Researcher: The target is a bacterial HicB-like antitoxin from a toxin-antitoxin system, possibly just one domain of it, and the binder is a nanobody.

Target sequence: MRYAIVIEPVNEPGFPPGYFYAHIPVLDLTTPGEGIEGAKAAAQDLTRLWVEEKRARGEQVPREADRSARSARS

Starting nanobody: QVQLQESGGGLVEAGGSLRLSCLGSGLPFRLYTFGWFRQAPGKEREFVASISAGGTVTNYADSVKGRFTISRDNAKNTVYLQMSSLKPEDTAVYYCAGGFRRPFDVWGQGTQVTVSS

This is the structural model for those sequences.
């Protein structure tokens, strides 16, 4: 299952240059990584665990289209 | 109720080693990204290291690469910072931080590390 990832540079004091946040809007998850690829890898790692946790509980996993549909209804 | 508690700080001679621990409670620990930050007197808080939820992605500030290792033990709800080849410049209060909606949303109170020359 694939989710859109938003990549943004980390601009917080104390972080060296070259770090990025990867945000997964459908899941409301964010994780950092060195470089764009490091942030993407961390996001894939986090997404895998999050989905595994949901499946283990018998819970549904949000789909990318479901988030768009919810936003449009307001 | 999410809480992070650091331990393992102290006084150590230059060239020595120290292992910091960060115990997490009241949180889905295995889903959290964790990091270590430090703040020396008169300086801004700076990033030291981070570890992804799955433990497969680690990041280090250039100043500590090759000397510090971040790791996690999800069974013990604990994050570690193994510090080696310590220098006086490593003297600081070390903070553990974590989160998963925002990666460094929850912070510990800090543990002092003092490296004597």
């Amino acid at each position: 299952m694939r989710y859109a990832i938003v990549i943004e540079p980390v601009n917080e004091p104390g972080f060296p240059p070259g770090y990025f946040y990867a945000h997964i809007p459908v899941l409301d998850l964010t994780t950092p990584g060195e470089g764009i690829e490091g942030a993407k890898a961390a996001a894939q790692d986090l997404t895998r665990l999050w989905v595994e946790e949901k499946r283990a509980r018998g819970e549904q996993v949000p789909r990318e289209a479901d988030r768009s549909a919810r936003s449009a209804r307001s | 109720q999410v809480q992070l508690q650091e331990s393992g700080g102290g006084l150590v001679e230059a060239g020595g080693s120290l292992r910091l621990s960060c115990l997490g409670s009241g949180l889905p620990f295995r889903l959290y990204t964790f990091g270590w930050f430090r703040q020396a007197p008169g300086k801004e808080r700076e990033f030291v290291a981070s570890i992804s939820a799955g433990g497969t992605v680690t990041n280090y500030a250039d100043s500590v690469k090759g000397r510090f290792t971040i790791s996690r033990d999800n069974a013990k709800n604990t994050v570690y910072l193994q510090m080696s080849s310590l220098k006086p410049e490593d003297t600081a209060v070390y903070y553990c931080a974590g989160g998963f909606r925002r990666p460094f949303d929850v912070w510990g109170q800090g543990t002092q590390v003092t490296v004597s020359s």

What does the site look like?

Modeller: It spans strands carrying target Tyr19, Tyr21 and Asp28 to Pro32, a loop from Glu12 to Pro16, and a helical face with Asp45, Leu46, Leu49, Trp50 and Glu53. Numbering is sequential along each chain, with no antibody scheme. Every structure and effect here is a prediction, and none rests on a binding measurement.

Researcher: The starting nanobody is our baseline. What does R30S/G55P/R101V do to it?

Modeller: Predicted binding is reduced. Binder Arg30 in CDR1 and Arg101 in CDR3 form salt bridges with target Glu53 and Asp28, which serine and valine cannot do. Proline also stiffens CDR2 where Gly55 grazes target Asp45. The mutant has no reliable pose, so the lost charges are only a possible cause.

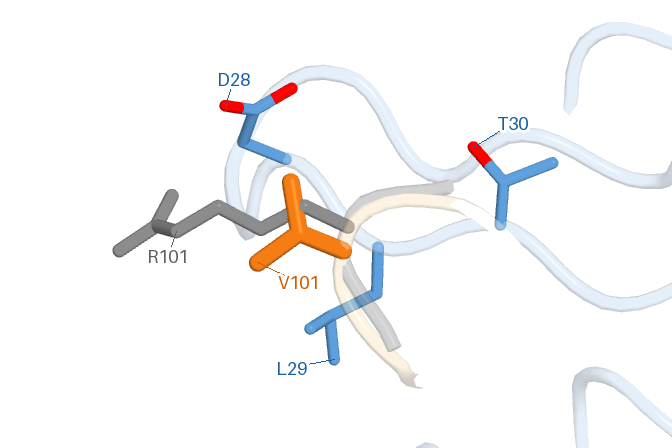
Close-up of R101V near target Asp28, Leu29 and Thr30, with the old side chain gray, the new one orange and target residues blue. In every panel, a dashed line is a polar contact in that particular model; a bond that most other predictions lack is treated as absent in the text.

Researcher: What about L31F/G55I?

Modeller: Predicted affinity decreases. Binder Leu31 in CDR1 rests against target Leu49 and Trp50. Phenylalanine keeps that hydrophobic character, while isoleucine adds bulk at position 55. No dependable placement emerges, and the old contacts don't explain why.

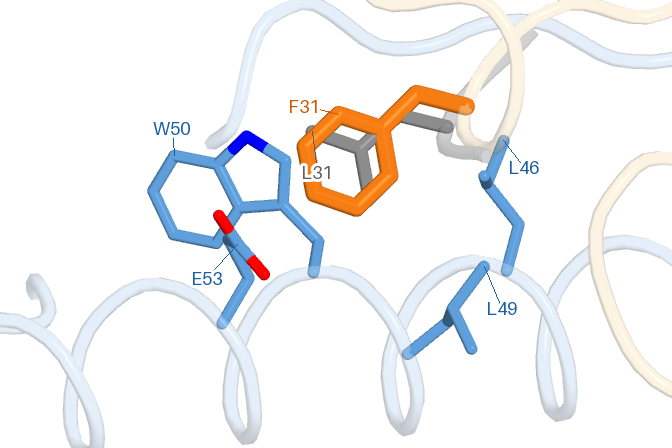
L31F with target Leu46, Leu49, Trp50 and Glu53.

Researcher: And T33E/F100S/R101S?

Modeller: This mutant is expected to be a stronger binder and becomes the baseline. In CDR1, Glu33 trades threonine's hydrogen bond to target Thr31 for one to Tyr21, packing against that ring and still against Pro32. In CDR3, Ser100 gives up phenylalanine's contact with target Leu29 but keeps the backbone pairing with Thr30. Ser101 replaces the salt bridge with hydrogen bonds to the side chain and backbone of target Asp28.

The pose also shifts. Binder Asn59 gains target Phe15 and Pro16, while framework Phe37 and Phe47 lose some contacts with that loop. The new polar fit may be what helps, but no single change can take the credit.

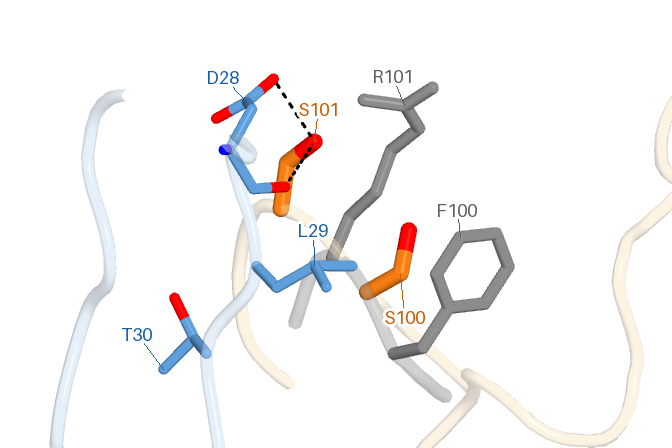
R101S and F100S with target Asp28, Leu29 and Thr30.

Researcher: How does S52P/V57I/P103L compare?

Modeller: It is much less likely to bind, by the model. In the baseline, CDR2 residues Ser52 and Val57 lie against target Pro32 and Tyr19, and Pro103 in CDR3 against target Tyr21 and Thr30. Adding one proline and removing another could reshape both loops, though there is no trustworthy pose to confirm it.

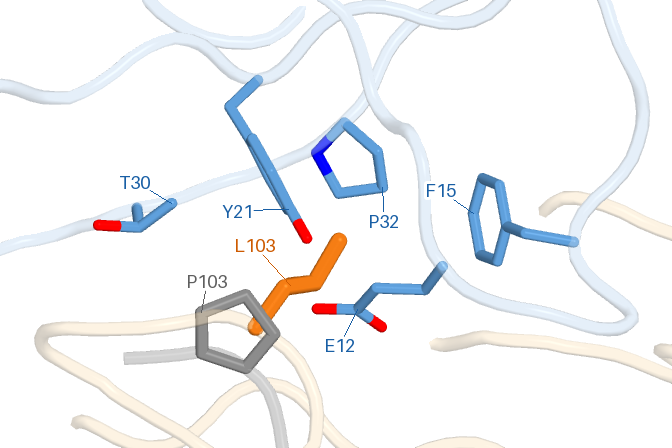
P103L with target Glu12, Phe15, Tyr21, Thr30 and Pro32.

Researcher: What happens with L31M/S50W/F104R?

Modeller: Predicted affinity decreases sharply, and the placement becomes uncertain. Binder Ser50 only brushes target Phe15, so tryptophan may not have room. Methionine puts a more flexible chain against the target helix, and arginine adds charge where binder Phe104 skims target Glu12 and Tyr21.

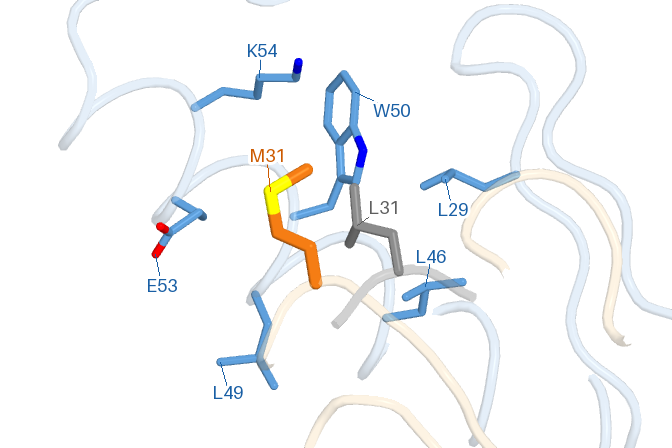
L31M with target Leu29, Leu46, Leu49, Trp50, Glu53 and Lys54.

Researcher: Suppose we take E33D/S100E/S101D.

Modeller: Expect a far weaker binder, for which the model finds no convincing pose. Acids at binder positions 100 and 101 would sit near target Asp28 and probably repel it. Aspartate at 33 is shorter than glutamate and may not reach target Tyr21.

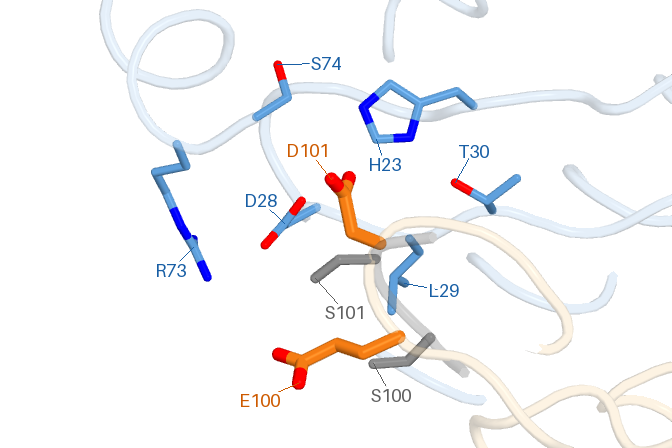
S101D and S100E with target His23, Asp28, Leu29, Thr30, Arg73 and Ser74.

Researcher: What of S52P/N59K/F104L?

Modeller: Predicted binding is greatly reduced. Binder Asn59 in CDR2 nestles against target Phe15, Pro16 and Tyr19 and hydrogen-bonds to the tyrosine. A long, charged lysine may suit that ring-lined spot poorly. With the pose unresolved, the proline at 52 or the smaller side chain at 104 could also be responsible.

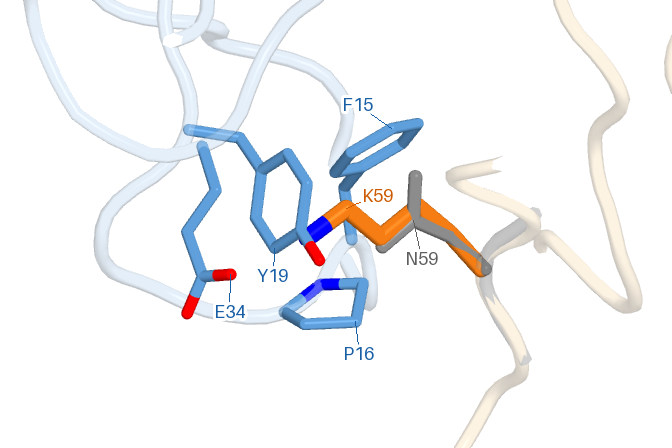
N59K, laid onto the earlier design's pose, with target Phe15, Pro16, Tyr19 and Glu34.

Researcher: And L31F/G55I on the present baseline?

Modeller: Predicted binding is improved, and both changes carry forward. Binder Phe31 keeps leucine's contacts with target Leu49 and Trp50 and extends to Leu46 and Glu53. Position 55 has no consistent target contact before or after, so the ring's wider coverage is the likelier explanation, though it isn't isolated. The same pair fares worse on the starting design, so its effect depends on the changes at 33, 100 and 101, perhaps through the shifted pose.

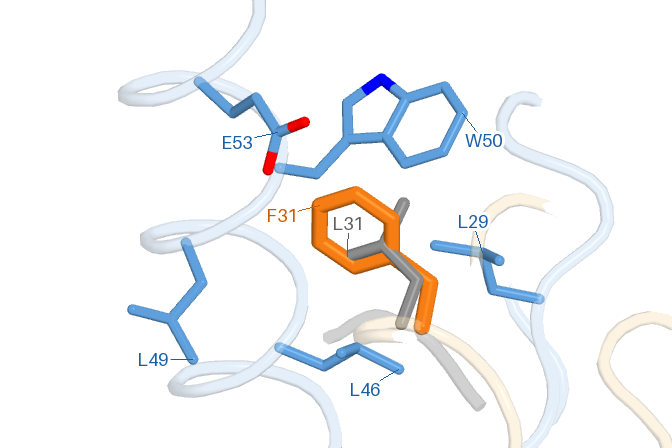
L31F with target Leu29, Leu46, Leu49, Trp50 and Glu53.

Researcher: How about N59T/S100G/S101N?

Modeller: It is inferior by the score. Binder Thr59 still sits against target Phe15, Pro16 and Tyr19 but loses the hydrogen bond. Gly100 no longer pairs with the backbone of target Thr30, and Asn101 merely rests against Asp28, without serine's hydrogen bonds. That suggests packing alone cannot replace these polar links.

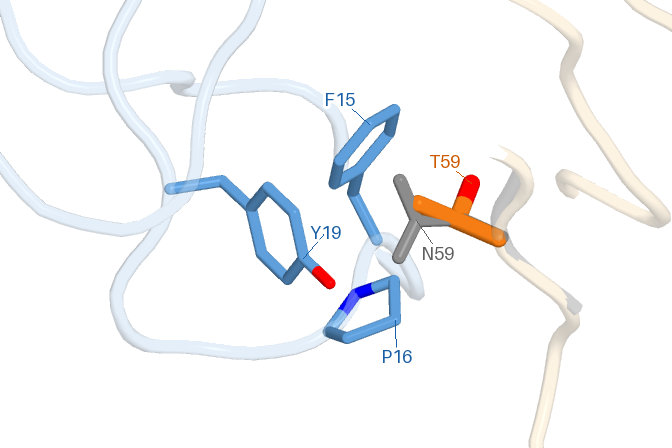
N59T with target Phe15, Pro16 and Tyr19.

Researcher: What does S50N/N59Y/S100N give?

Modeller: A large decrease in predicted affinity. Binder Asn50 packs against target Phe15, and Asn100 keeps the backbone pairing. Tyr59 still touches target Tyr19, but leaves Phe15 and Pro16 and hydrogen-bonds to the backbone of Pro32 instead. Binder Glu33 loses its hold on target Tyr21. The bigger side chains may displace that arrangement, and new loop contacts from binder Phe47 and Phe104 evidently don't compensate.

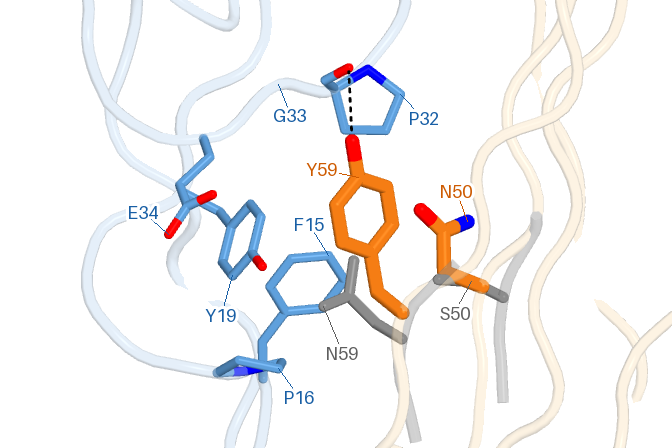
N59Y and S50N with target Phe15, Pro16, Tyr19, Pro32, Gly33 and Glu34.

Researcher: Where does S50F/S100N/P103L stand?

Modeller: It is far inferior by the score, with no settled pose. Asparagine at binder position 100 can keep the backbone pairing, as the previous mutant shows. I would sooner suspect crowding by Phe50 near target Phe15, or the loss of proline's fit against target Tyr21 and Thr30.

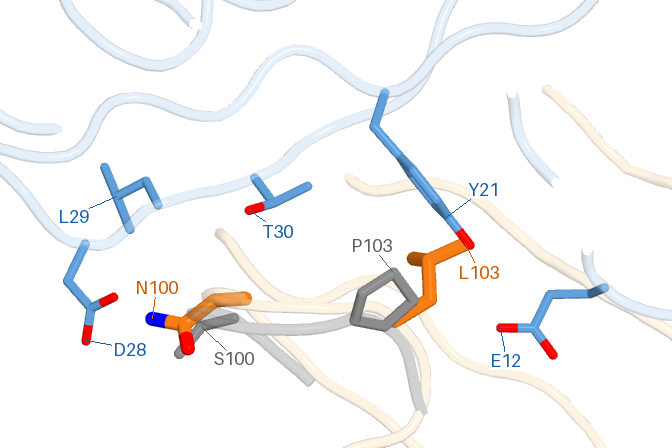
P103L and S100N with target Glu12, Tyr21, Asp28, Leu29 and Thr30.

Researcher: Consider R30K/P103F/F104L.

Modeller: By the model, binding is much less likely, and the complex is poorly defined. Lysine retains the charge that binder Arg30 offers target Glu53. The CDR3 changes look more disruptive, especially a large phenylalanine where compact Pro103 meets the target strands.

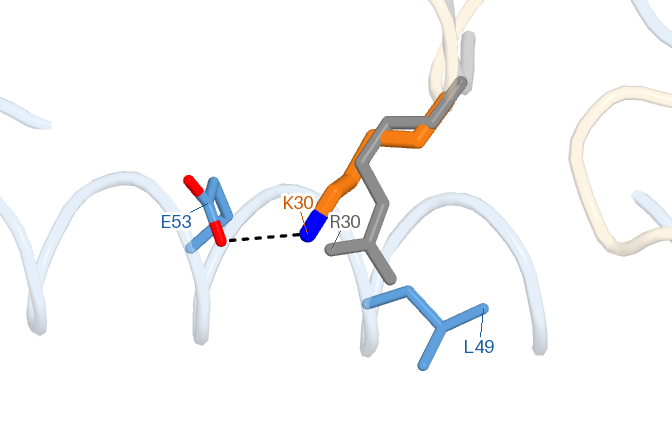
R30K with target Leu49 and Glu53.

Researcher: And F31K/V57T/F104L?

Modeller: Predicted binding is heavily reduced. Lysine at binder position 31 puts a charge where the ring covers target Leu46, Leu49 and Trp50, which is probably costly. Binder Val57 and Phe104 make only glancing contacts, but without a credible pose I can't exclude them.

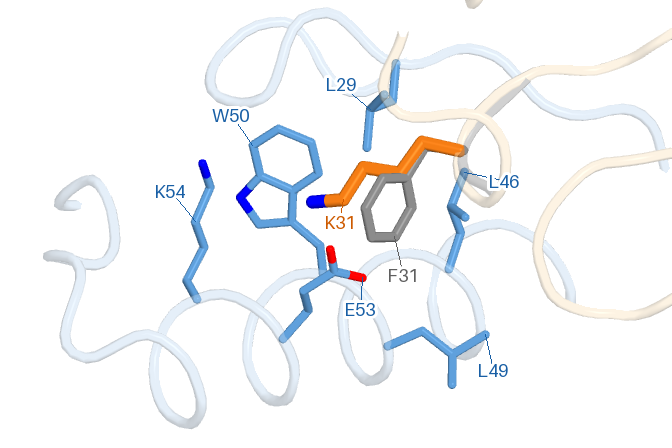
F31K, laid onto the earlier design's pose, with target Leu29, Leu46, Leu49, Trp50, Glu53 and Lys54.

Researcher: What is the effect of R30K/S52A/V57T?

Modeller: Predicted affinity increases, making this the baseline. Binder Lys30 preserves the salt bridge to target Glu53, and Ala52 lies against target Pro32 as serine does. Thr57 still grazes target Tyr19 but no longer Pro32. These nearly identical contacts don't explain the gain. They do suggest that the earlier mutants containing R30K or V57T suffer from their other changes.

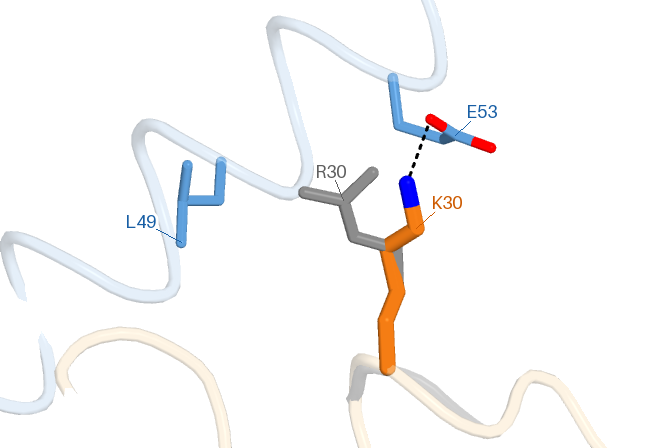
R30K with target Leu49 and Glu53.

Researcher: How does E33K/S100G/S101G fare?

Modeller: It is expected to bind far more weakly, and no firm pose appears. Lysine cannot accept a hydrogen bond from target Tyr21 as binder Glu33 can. The glycines remove the hydroxyl facing target Asp28 and may loosen the CDR3 backbone beside target Thr30.

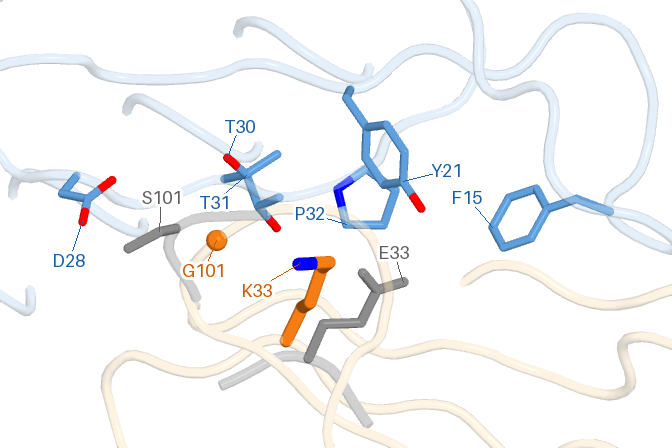
E33K and S101G with target Phe15, Tyr21, Asp28, Thr30, Thr31 and Pro32.

Researcher: What about G54L/S100L/R102L?

Modeller: Predicted affinity decreases steeply, leaving the placement in doubt. Binder Gly54 in CDR2 just brushes target Leu46 and Leu49. Leucine matches their chemistry but may lack space. The other leucines replace polar side chains beside target Thr30, where binder Ser100 makes its backbone bond and Arg102 touches lightly.

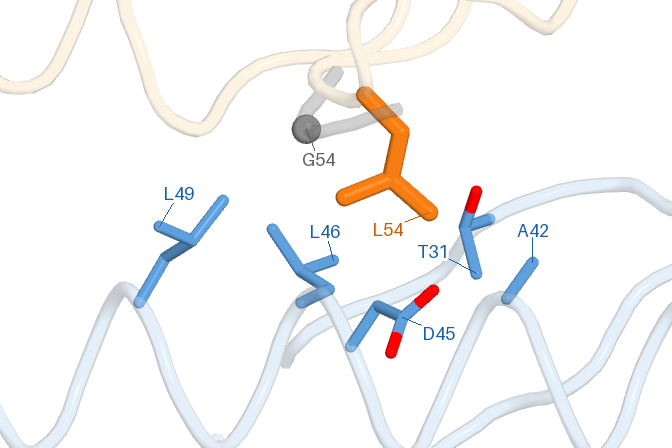
G54L with target Thr31, Ala42, Asp45, Leu46 and Leu49.

Researcher: And F31A/N59L/P103I?

Modeller: That mutant is far less likely to bind, by the model, which cannot place it reliably. Binder Ala31 would leave target Leu49 and Trp50 largely uncovered, Leu59 cannot hydrogen-bond to target Tyr19, and Ile103 lacks proline's ring. Any of these could account for the loss.

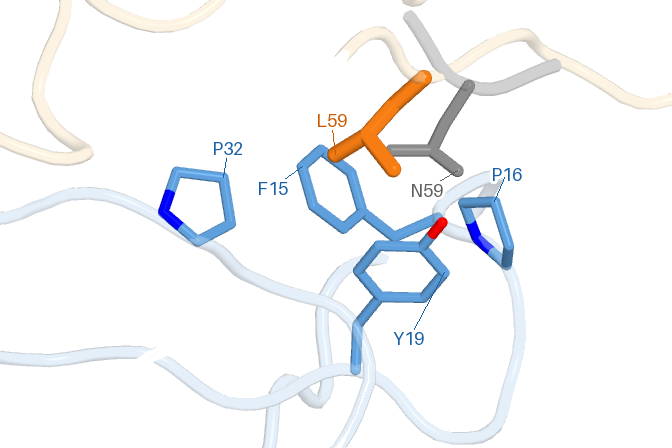
N59L with target Phe15, Pro16, Tyr19 and Pro32.

Researcher: What does K30N/N59F do?

Modeller: It makes a much weaker expected binder. Neutral Asn30 hardly reaches target Glu53, so the salt bridge goes. Binder Phe59 packs against target Phe15, Tyr19, Pro32 and Gly33, but loses Pro16 and the hydrogen bond to Tyr19. Framework Phe47 also loses target Glu12. Broader packing apparently doesn't repay the missing polar contacts.

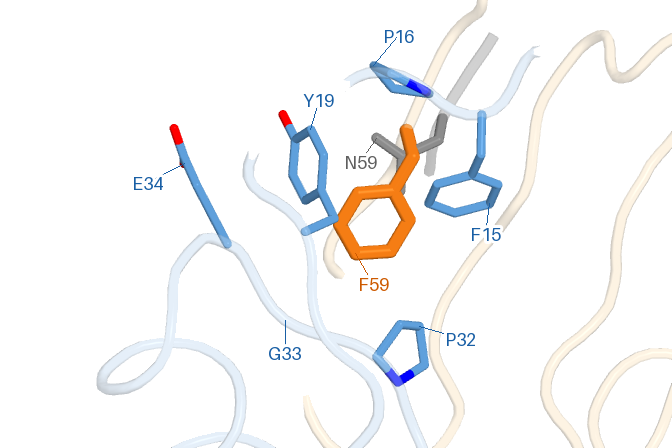
N59F with target Phe15, Pro16, Tyr19, Pro32, Gly33 and Glu34.

Researcher: How about G54W/N59M/P103L?

Modeller: Predicted binding is strongly reduced, with no dependable pose. Binder Trp54 may crowd the target helix, Met59 lacks the amide that bonds to target Tyr19, and Leu103 again removes the proline beside target Tyr21.

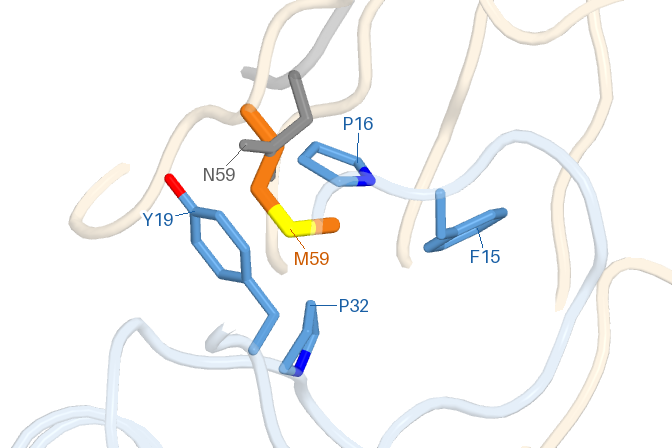
N59M with target Phe15, Pro16, Tyr19 and Pro32.

Researcher: Which design is best overall?

Modeller: The one carrying R30K/L31F/T33E/S52A/G55I/V57T/F100S/R101S. It is far superior to the start by the score, and its predicted interface is confident.

Final nanobody: QVQLQESGGGLVEAGGSLRLSCLGSGLPFKFYEFGWFRQAPGKEREFVASIAAGITTTNYADSVKGRFTISRDNAKNTVYLQMSSLKPEDTAVYYCAGGSSRPFDVWGQGTQVTVSS

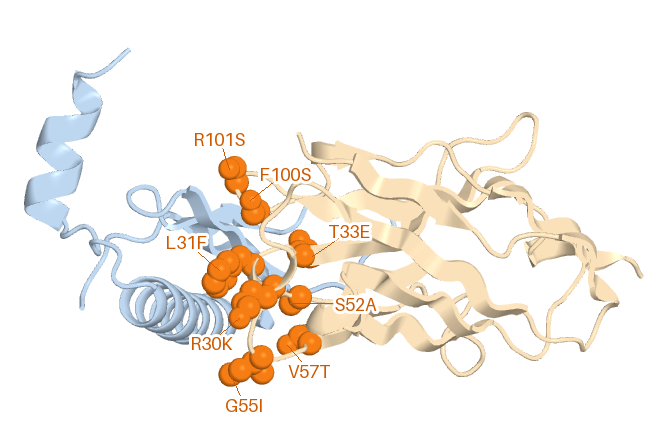
The whole final complex, with the target pale blue, the binder pale orange and side chains that differ from the start as orange spheres.

Researcher: So what does this target want from a binder?

Modeller: On the helix, the predictions favor a positive charge at binder position 30 for target Glu53 and, in the shifted pose, an aromatic ring at 31 over target Leu49 and Trp50. Binder Ile55 also meets target Asp45 in the final design.

Along the strands, they favor compact or polar side chains: glutamate at 33 for target Tyr21, serines at 100 and 101 for target Thr30 and Asp28, alanine at 52 against target Pro32, and proline at 103. At the loop, they favor asparagine at 59, which combines packing with a hydrogen bond to target Tyr19, supported by framework Phe37 and Phe47.

They disfavor acids near target Asp28, bulk at binder positions 50 and 54, proline at 52, lysine or alanine at 31, and replacing Asn59, Pro103 or Phe104. Every mutant combines several changes, so these preferences remain inferences.